Engineer: The surface this nanobody covers on the penicillinase repressor is a patch of helices and loops, mixing charged side chains with nonpolar ones.

The target sequence is: MPKRLDRQLTDLELELMQLVWRLGECTIRDVYEALPQGRDLAYTTVATMIKILEQKGAVTCQKKDRAITVKPRIERSQYESASLRHLNERVFQGDATTMVTRLLDESELTVEELKSLRKLLDERLRS

The starting nanobody is: QVQLQESGGGLVEAGGSLRLSCLGSGLIKSFIDMGWFRQAPGKEREFVASIGTVDGSTNYADSVKGRFTISRDNAKNTVYLQMSSLKPEDTAVYYCAGEYFRGDYVWGQGTQVTVSS

A model of the two together, with the target as the first chain:
């Protein structure tokens, strides 16, 4: 049996991964320059974090000419699904109803957001 | 829950070819990798081949390089394993698998491949 590998991204790694998803194929310099104004990260820190993302399988890197090209290896939705599955199985022990209930309790959803969720539930019940 | 169903196994003479299929139901797009493992009687399940669902990158066990090809048809929600130049030692139950980024796996039920001398 293959060993289960846990590739959770840290907050900083996820922050940078959000930039990579937005930029698509880009350079490490592009990621650095996409940081929000006032974000205090050194270029070398960004480069190190990109290598960690590659080691975790979140991006692929290739040296092209004199720059390192970065591409997402996973989609945002794949990270979301993996994270939710992990949370459901490890924290909520497979009790998805409790997980959703806690999310609703902790969320400040508008009436329109609640109506949208009701619509989604109705669609799934018709299936 | 995503379910995986293998097909295409059977009996084949050494030197022959088979194509295995793995049809997914549900959200197989959630897997970061899909692939094939095999298990011979009395042995541990071993890696055969994998394909990345976004970048299409492939990886193969040394024992099958040059003989097996993994591919994916996104429109059909299916992953294939083309096996060529089959040897008796390729005899095993072949399992399709999908891997989530956090390391969880989903497995199919397996399909028997038997290679006769």

Analyst: The structures and shifts in binding we discuss are all computed, not measured. Numbering runs sequentially along each chain, without an antibody scheme.

Engineer: In the binder's CDR3, Arg102 pairs with target Asp6, Asp104 with target Arg4 and Arg90, and Tyr105 touches target Pro2. Do Arg102→Thr, Asp104→Lys and Tyr105→Glu together improve or spoil binding?

Analyst: They are predicted to spoil it, and no reliable pose emerges. Losing salt bridges and placing lysine near arginines could both hurt.

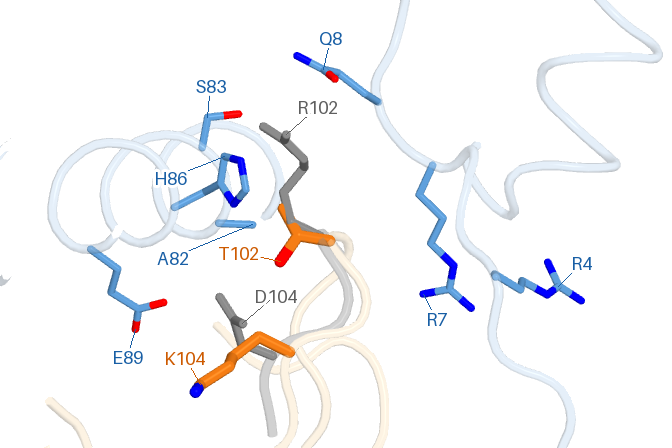
Arg102→Thr and Asp104→Lys near target Arg4 and His86, with old side chains gray, new ones orange and target residues blue. Here and below, any dashes link polar atoms that lie close in one sampled model; the description keeps to bonds found in a majority of the models.

Engineer: Binder Ser57 grazes target Arg73, Tyr100 lies against target Ala82 and Arg85, and Gly103 shares a backbone hydrogen bond with target Leu5. How do Ser57→Gly, Tyr100→Asp and Gly103→Ile affect the bound state?

Analyst: The modelled bound state is destabilised. This mutant cannot be placed with confidence, so contacts offer no explanation.

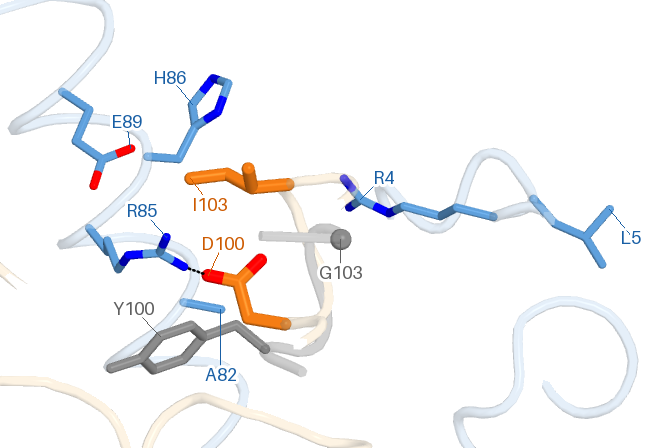
Gly103→Ile and Tyr100→Asp near target Leu5, Ala82 and Arg85.

Engineer: Ile32 in CDR1 touches target Gln78. Claim: the Ile32→Val mutant and the running best bind about equally. True or false?

Analyst: False; it is predicted to bind better and becomes the running best. Valine touches target Ile74 as well as Gln78. The smaller side chain may seat more comfortably, although Gly103's backbone bond and Asp104's bridge to target Arg4 are lost.

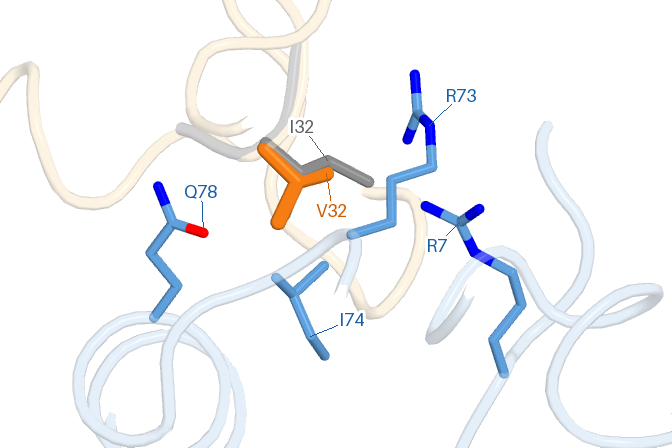
Ile32→Val near target Ile74 and Gln78.

Engineer: In CDR2, Thr53 hydrogen-bonds to target Gln78 and Val54 rests against target Arg73, Ile74 and Glu75. Binder Tyr100 meets target Arg85. Do Thr53→Glu, Val54→Gly and Tyr100→Trp push affinity up or down?

Analyst: Far down, in the prediction, with no dependable pose. Stripping away valine's contact surface may contribute, but the changes cannot be separated.

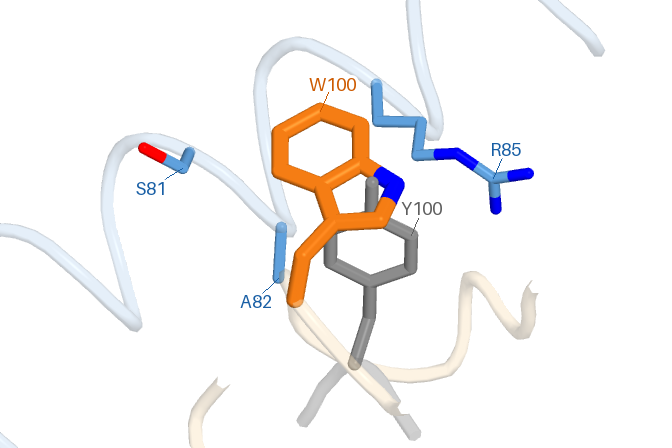
Tyr100→Trp, laid onto the earlier design's pose, near target Ala82 and Arg85.

Engineer: Binder Tyr105 now only brushes target Pro2 and Arg85. Does Tyr105→Asp improve or spoil binding?

Analyst: It is expected to spoil it. The aspartate finds no lasting partner, and binder Asp55 loses its bridge to target Arg73. That may outweigh a new contact between binder Phe101 and target Gly57.

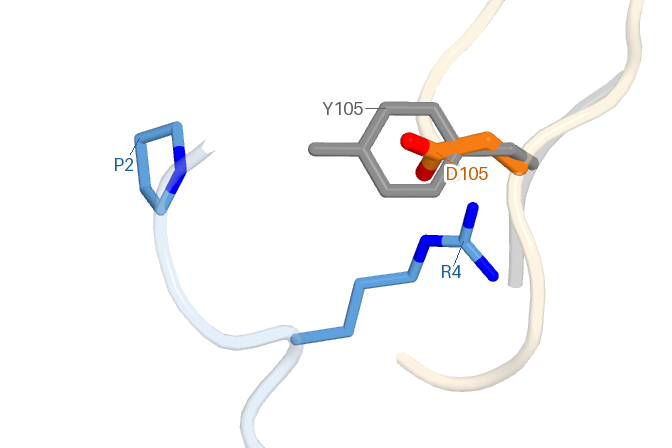
Tyr105→Asp near target Pro2 and Arg4.

Engineer: Binder Phe101 nestles among target Arg7, Leu9, Lys56, Ala58, Ile74 and Tyr79, while Thr53 and Tyr100 meet target Gln78 and Arg85. What do Thr53→Ile, Tyr100→Leu and Phe101→Asn do to the bound state?

Analyst: It is greatly destabilised in the model, leaving no trustworthy pose. A small polar asparagine probably fills the ring's pocket poorly, though the other changes may share the blame.

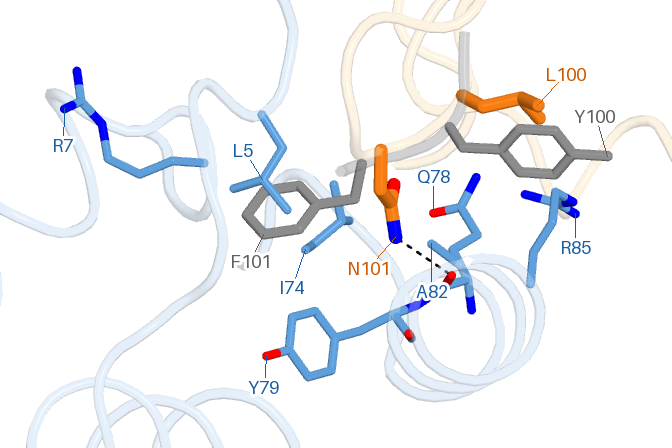
Phe101→Asn and Tyr100→Leu near target Ile74, Tyr79 and Arg85.

Engineer: Binder Phe31 bonds through its backbone to target Gln78, Glu99 pairs with target Arg7, and Tyr105 skims target Pro2 and Arg85. Claim: Phe31→Gln, Glu99→Lys and Tyr105→Gln leave binding about equal.

Analyst: False; predicted binding is worse. The nanobody sits differently, with Gln31 disengaged, Lys99 bonding to the backbone of target Glu33 and Leu35, and Gln105 to target Gln37. Reversing the charge beside target Arg7 plausibly disfavours the original pose.

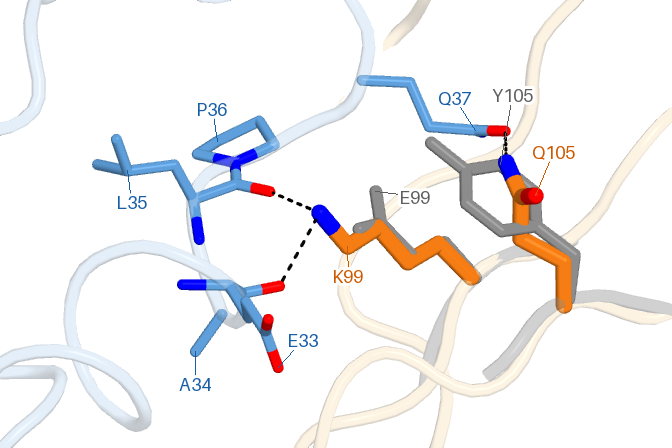
Glu99→Lys and Tyr105→Gln near target Glu33, Leu35 and Gln37, with the old binder laid onto the new pose.

Engineer: Binder Lys29 also makes a backbone hydrogen bond to target Gln78. Does Lys29→Ser push affinity up or down?

Analyst: Down, as computed. Serine keeps that bond, but neighbouring Ser30 loses its hydrogen bond to target Ser81, suggesting an indirect cost.

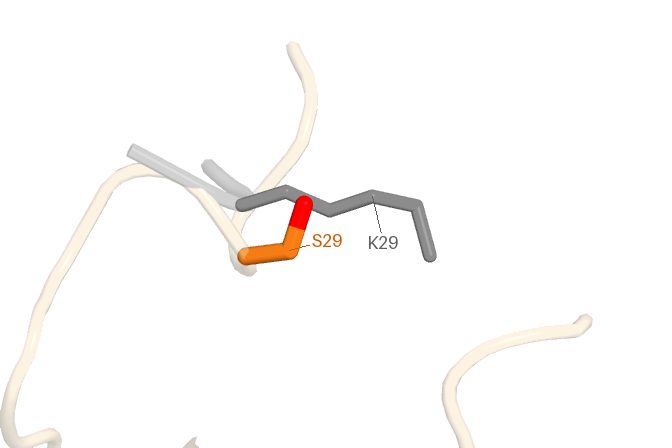
Lys29→Ser, with no target residue close enough to draw.

Engineer: Binder Ser30 and Phe31 bond to target Ser81 and Gln78, while Arg102 bridges to target Asp6 and hydrogen-bonds to Gln8 and His86. Do Ser30→Asp, Phe31→Leu and Arg102→Met improve or spoil binding?

Analyst: They improve predicted binding, and all carry forward. Asp30 and Leu31 preserve their predecessors' bonds, and Met102 lies against target Gln8, Tyr79, Ala82, Ser83 and His86. A flexible nonpolar chain may suit that surface better than a charged one, but no change earns sole credit.

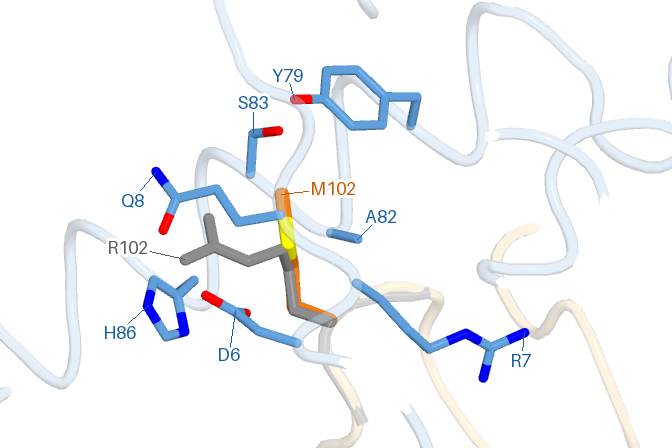
Arg102→Met near target Gln8, Tyr79, Ala82 and His86.

Engineer: How would you characterise the impact of Thr53→Trp, which replaces a hydrogen-bond partner of target Gln78?

Analyst: The computed bound state is destabilised. Tryptophan makes no persistent contact, and binder Ser57 loses a bond to target Arg73. Small gains in CDR3 apparently cannot compensate.

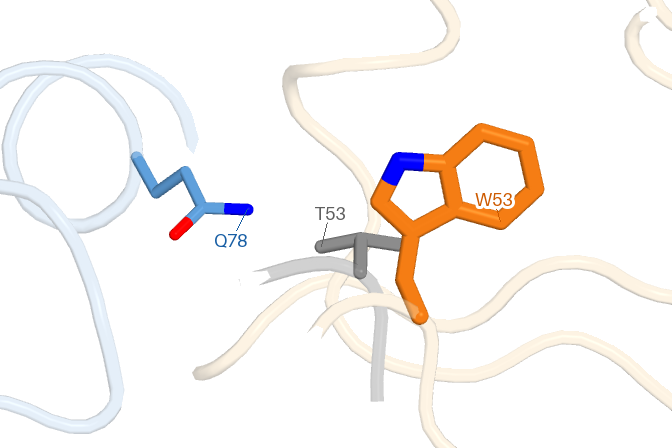
Thr53→Trp near target Gln78.

Engineer: Binder Lys29 still bonds to target Gln78. Claim: Lys29→Ser, made on this newer running best, leaves binding about equal.

Analyst: True, in the prediction. The backbone bond survives, and binder Asp33, Ser50 and Glu99 gain contact with target Met1. Position 30 keeps its bond this time, which may explain the different result.

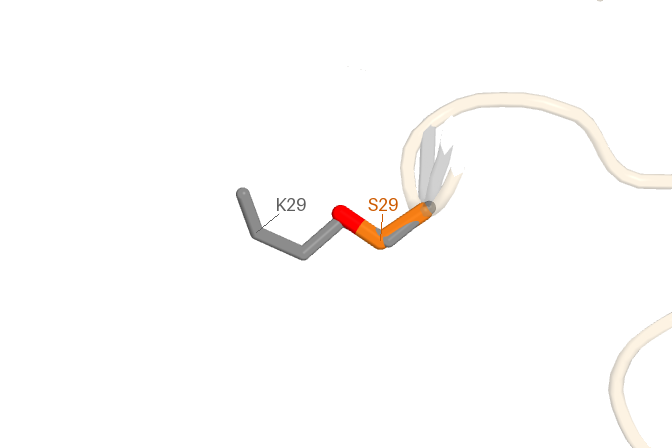
Lys29→Ser, with no target residue within drawing range.

Engineer: Binder Gly52 grazes target Arg73, Thr53 bonds to target Gln78, and Gly103 has no regular partner. Do Gly52→Leu, Thr53→Trp and Gly103→Asp push affinity up or down?

Analyst: Predicted affinity goes down. Leu52 meets target Arg73, Trp53 meets target Glu75, and Asp103 pairs with target Arg85, close to the like-charged Glu89. Binder Asp55 switches from target Arg73 to Lys71. The tryptophan is suspect, having hurt on its own.

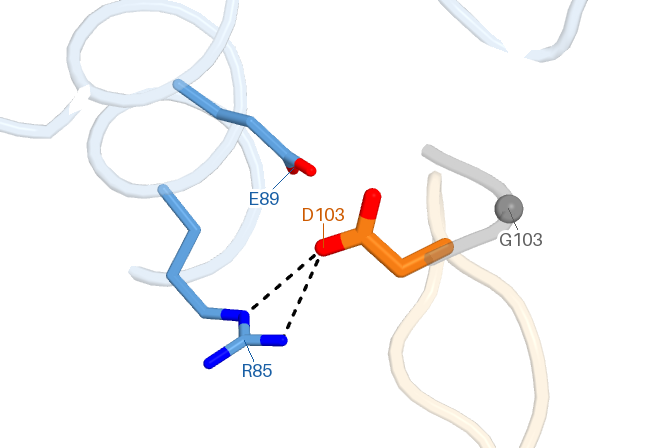
Gly103→Asp near target Arg85 and Glu89.

Engineer: With binder Lys29 and Thr53 bonded to target Gln78 and Gly103 free, do Lys29→Ser, Thr53→Trp and Gly103→Asp improve or spoil binding?

Analyst: They spoil it in the model. Ser29 holds the backbone bond and Asp103 pairs with target Arg7, but Trp53 scarcely reaches the target. Losing threonine's hydrogen bond is again a plausible cost.

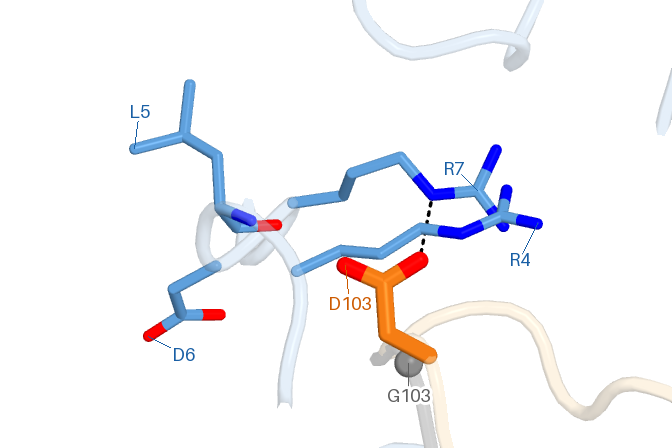
Gly103→Asp near target Asp6 and Arg7.

Engineer: Binder Lys29 bonds to target Gln78, Asp33 pairs with target Arg73, and Tyr100 leans on target Arg85. How do Lys29→Glu, Asp33→Gln and Tyr100→Phe affect the bound state?

Analyst: It is predicted to be destabilised. Glu29 and Phe100 retain those contacts, whereas neutral Gln33 only brushes target Arg7 and Arg73. The missing salt bridge is the likeliest cause.

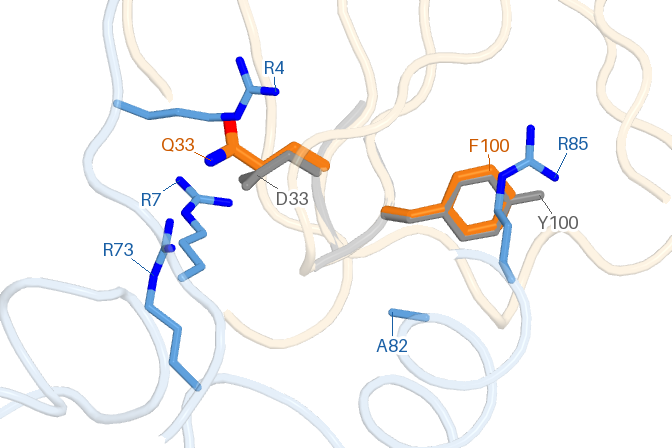
Tyr100→Phe and Asp33→Gln near target Arg7, Arg73 and Arg85.

Engineer: Binder Met102 touches target Gln8, Tyr79, Ala82, Ser83 and His86. Claim: the Met102→Leu mutant and the running best bind about equally.

Analyst: True, as modelled, so methionine stays. Leucine gains target Arg7 while giving up Tyr79 and Ser83, suggesting that a similarly sized nonpolar chain can serve here.

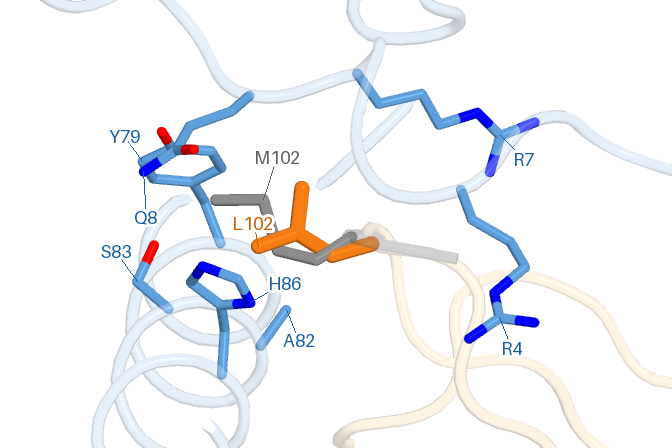
Met102→Leu near target Arg7, Gln8, Ala82 and His86.

Engineer: Binder Asp30 bonds to target Ser81, Val32 touches target Ile74 and Gln78, and Met102 covers the patch around target Ala82. Do the reversions Asp30→Ser, Val32→Ile and Met102→Arg push affinity up or down?

Analyst: Down, by prediction. Ser30 and Ile32 keep similar contacts. Arg102 regains target Asp6 but loses Tyr79 and Ser83, hinting that close fit matters more here than that salt bridge.

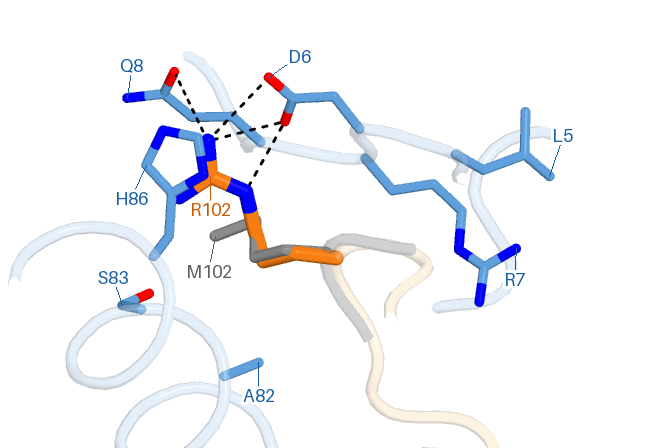
Met102→Arg near target Asp6, Gln8 and His86.

Engineer: Binder Leu31 bonds to target Gln78, Val54 lies along target Arg73 to Glu75, and Tyr100 touches target Arg85. Do Leu31→Met, Val54→Ile and Tyr100→Asp improve or spoil binding?

Analyst: They are expected to spoil it. Met31 keeps the backbone bond, Ile54 trades target Ile74 for Gln78, and Asp100 bridges to target Arg85. That bridge may not repay losing the aromatic ring and binder Ser57's bond to target Arg73.

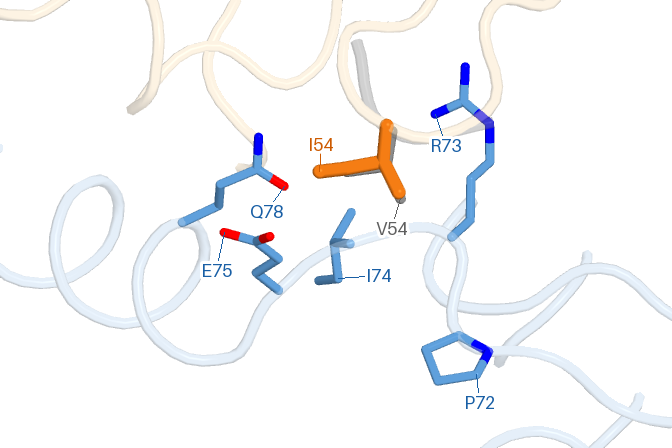
Val54→Ile near target Arg73, Ile74, Glu75 and Gln78.

Engineer: Binder Gly52 skims target Arg73, Gly103 remains unpartnered, and Tyr105 now touches target Met1. What is the impact of Gly52→Leu, Gly103→Asp and Tyr105→Asp?

Analyst: The modelled bound state is stabilised, making this the running best. Leu52 rests against target Arg73, Asp103 pairs with target Arg85 despite nearby Glu89, and Asp105 with target Arg4. Binder Asp55 and Glu99 gain bridges to target Lys71 and Arg73, while Asp30 and Val32 release target Ser81 and Gln78. Matching the target's positive charges probably helps. Yet Tyr105→Asp alone hurt an earlier design, so its value seems to depend on its surroundings.

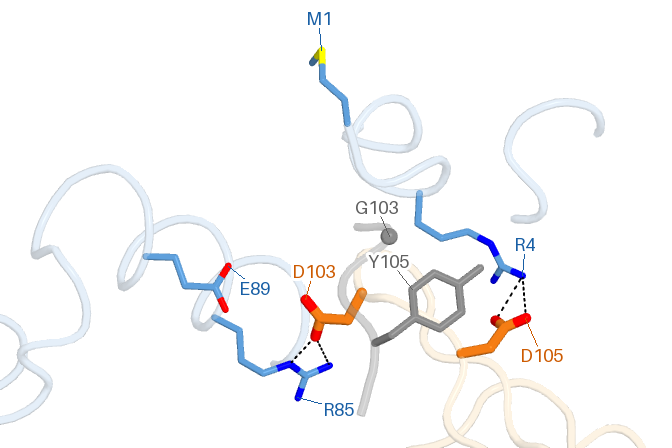
Gly103→Asp and Tyr105→Asp near target Arg4, Arg85 and Glu89.

Engineer: Which design is best overall?

Analyst: That one, carrying Ser30→Asp, Phe31→Leu, Ile32→Val, Gly52→Leu, Arg102→Met, Gly103→Asp and Tyr105→Asp. It is predicted to bind far better than the start, with moderate confidence in its interface.

Its sequence is: QVQLQESGGGLVEAGGSLRLSCLGSGLIKDLVDMGWFRQAPGKEREFVASILTVDGSTNYADSVKGRFTISRDNAKNTVYLQMSSLKPEDTAVYYCAGEYFMDDDVWGQGTQVTVSS

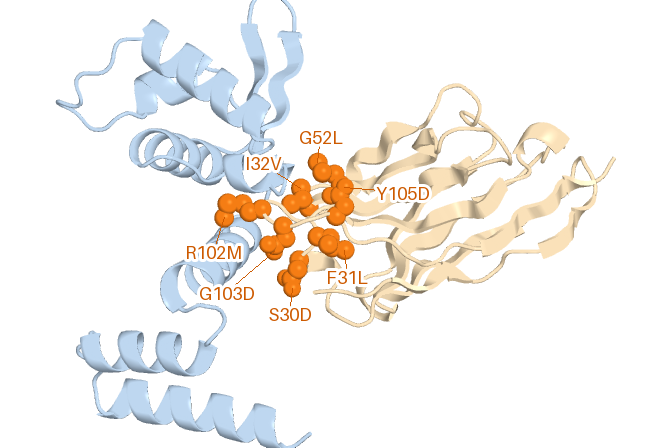
The whole final complex, with the target pale blue, the binder pale orange and side chains that differ from the start as orange spheres.

Engineer: What does this target want from a binder?

Analyst: The predictions favour a nonpolar centre bordered by acids. Binder Phe101 sits among target Ala58, Ile74 and Tyr79, with methionine or leucine at 102 against target Gln8 and Ala82. Binder Val32, Leu52 and Val54 cover the target loop around Arg73, and the CDR1 backbone holds target Gln78. Around them, binder Asp55 pairs with target Lys71, Glu99 with Arg7 and Arg73, Asp103 with Arg85, and Asp105 with Arg4.

They disfavour tryptophan in place of binder Thr53. Mutants that put lysine at 99 or 104, or replace Asp33, Tyr100 or Phe101, also fare worse, though that evidence comes from combined changes. An added acid appears useful when it reaches a positive partner without sacrificing the fit nearby.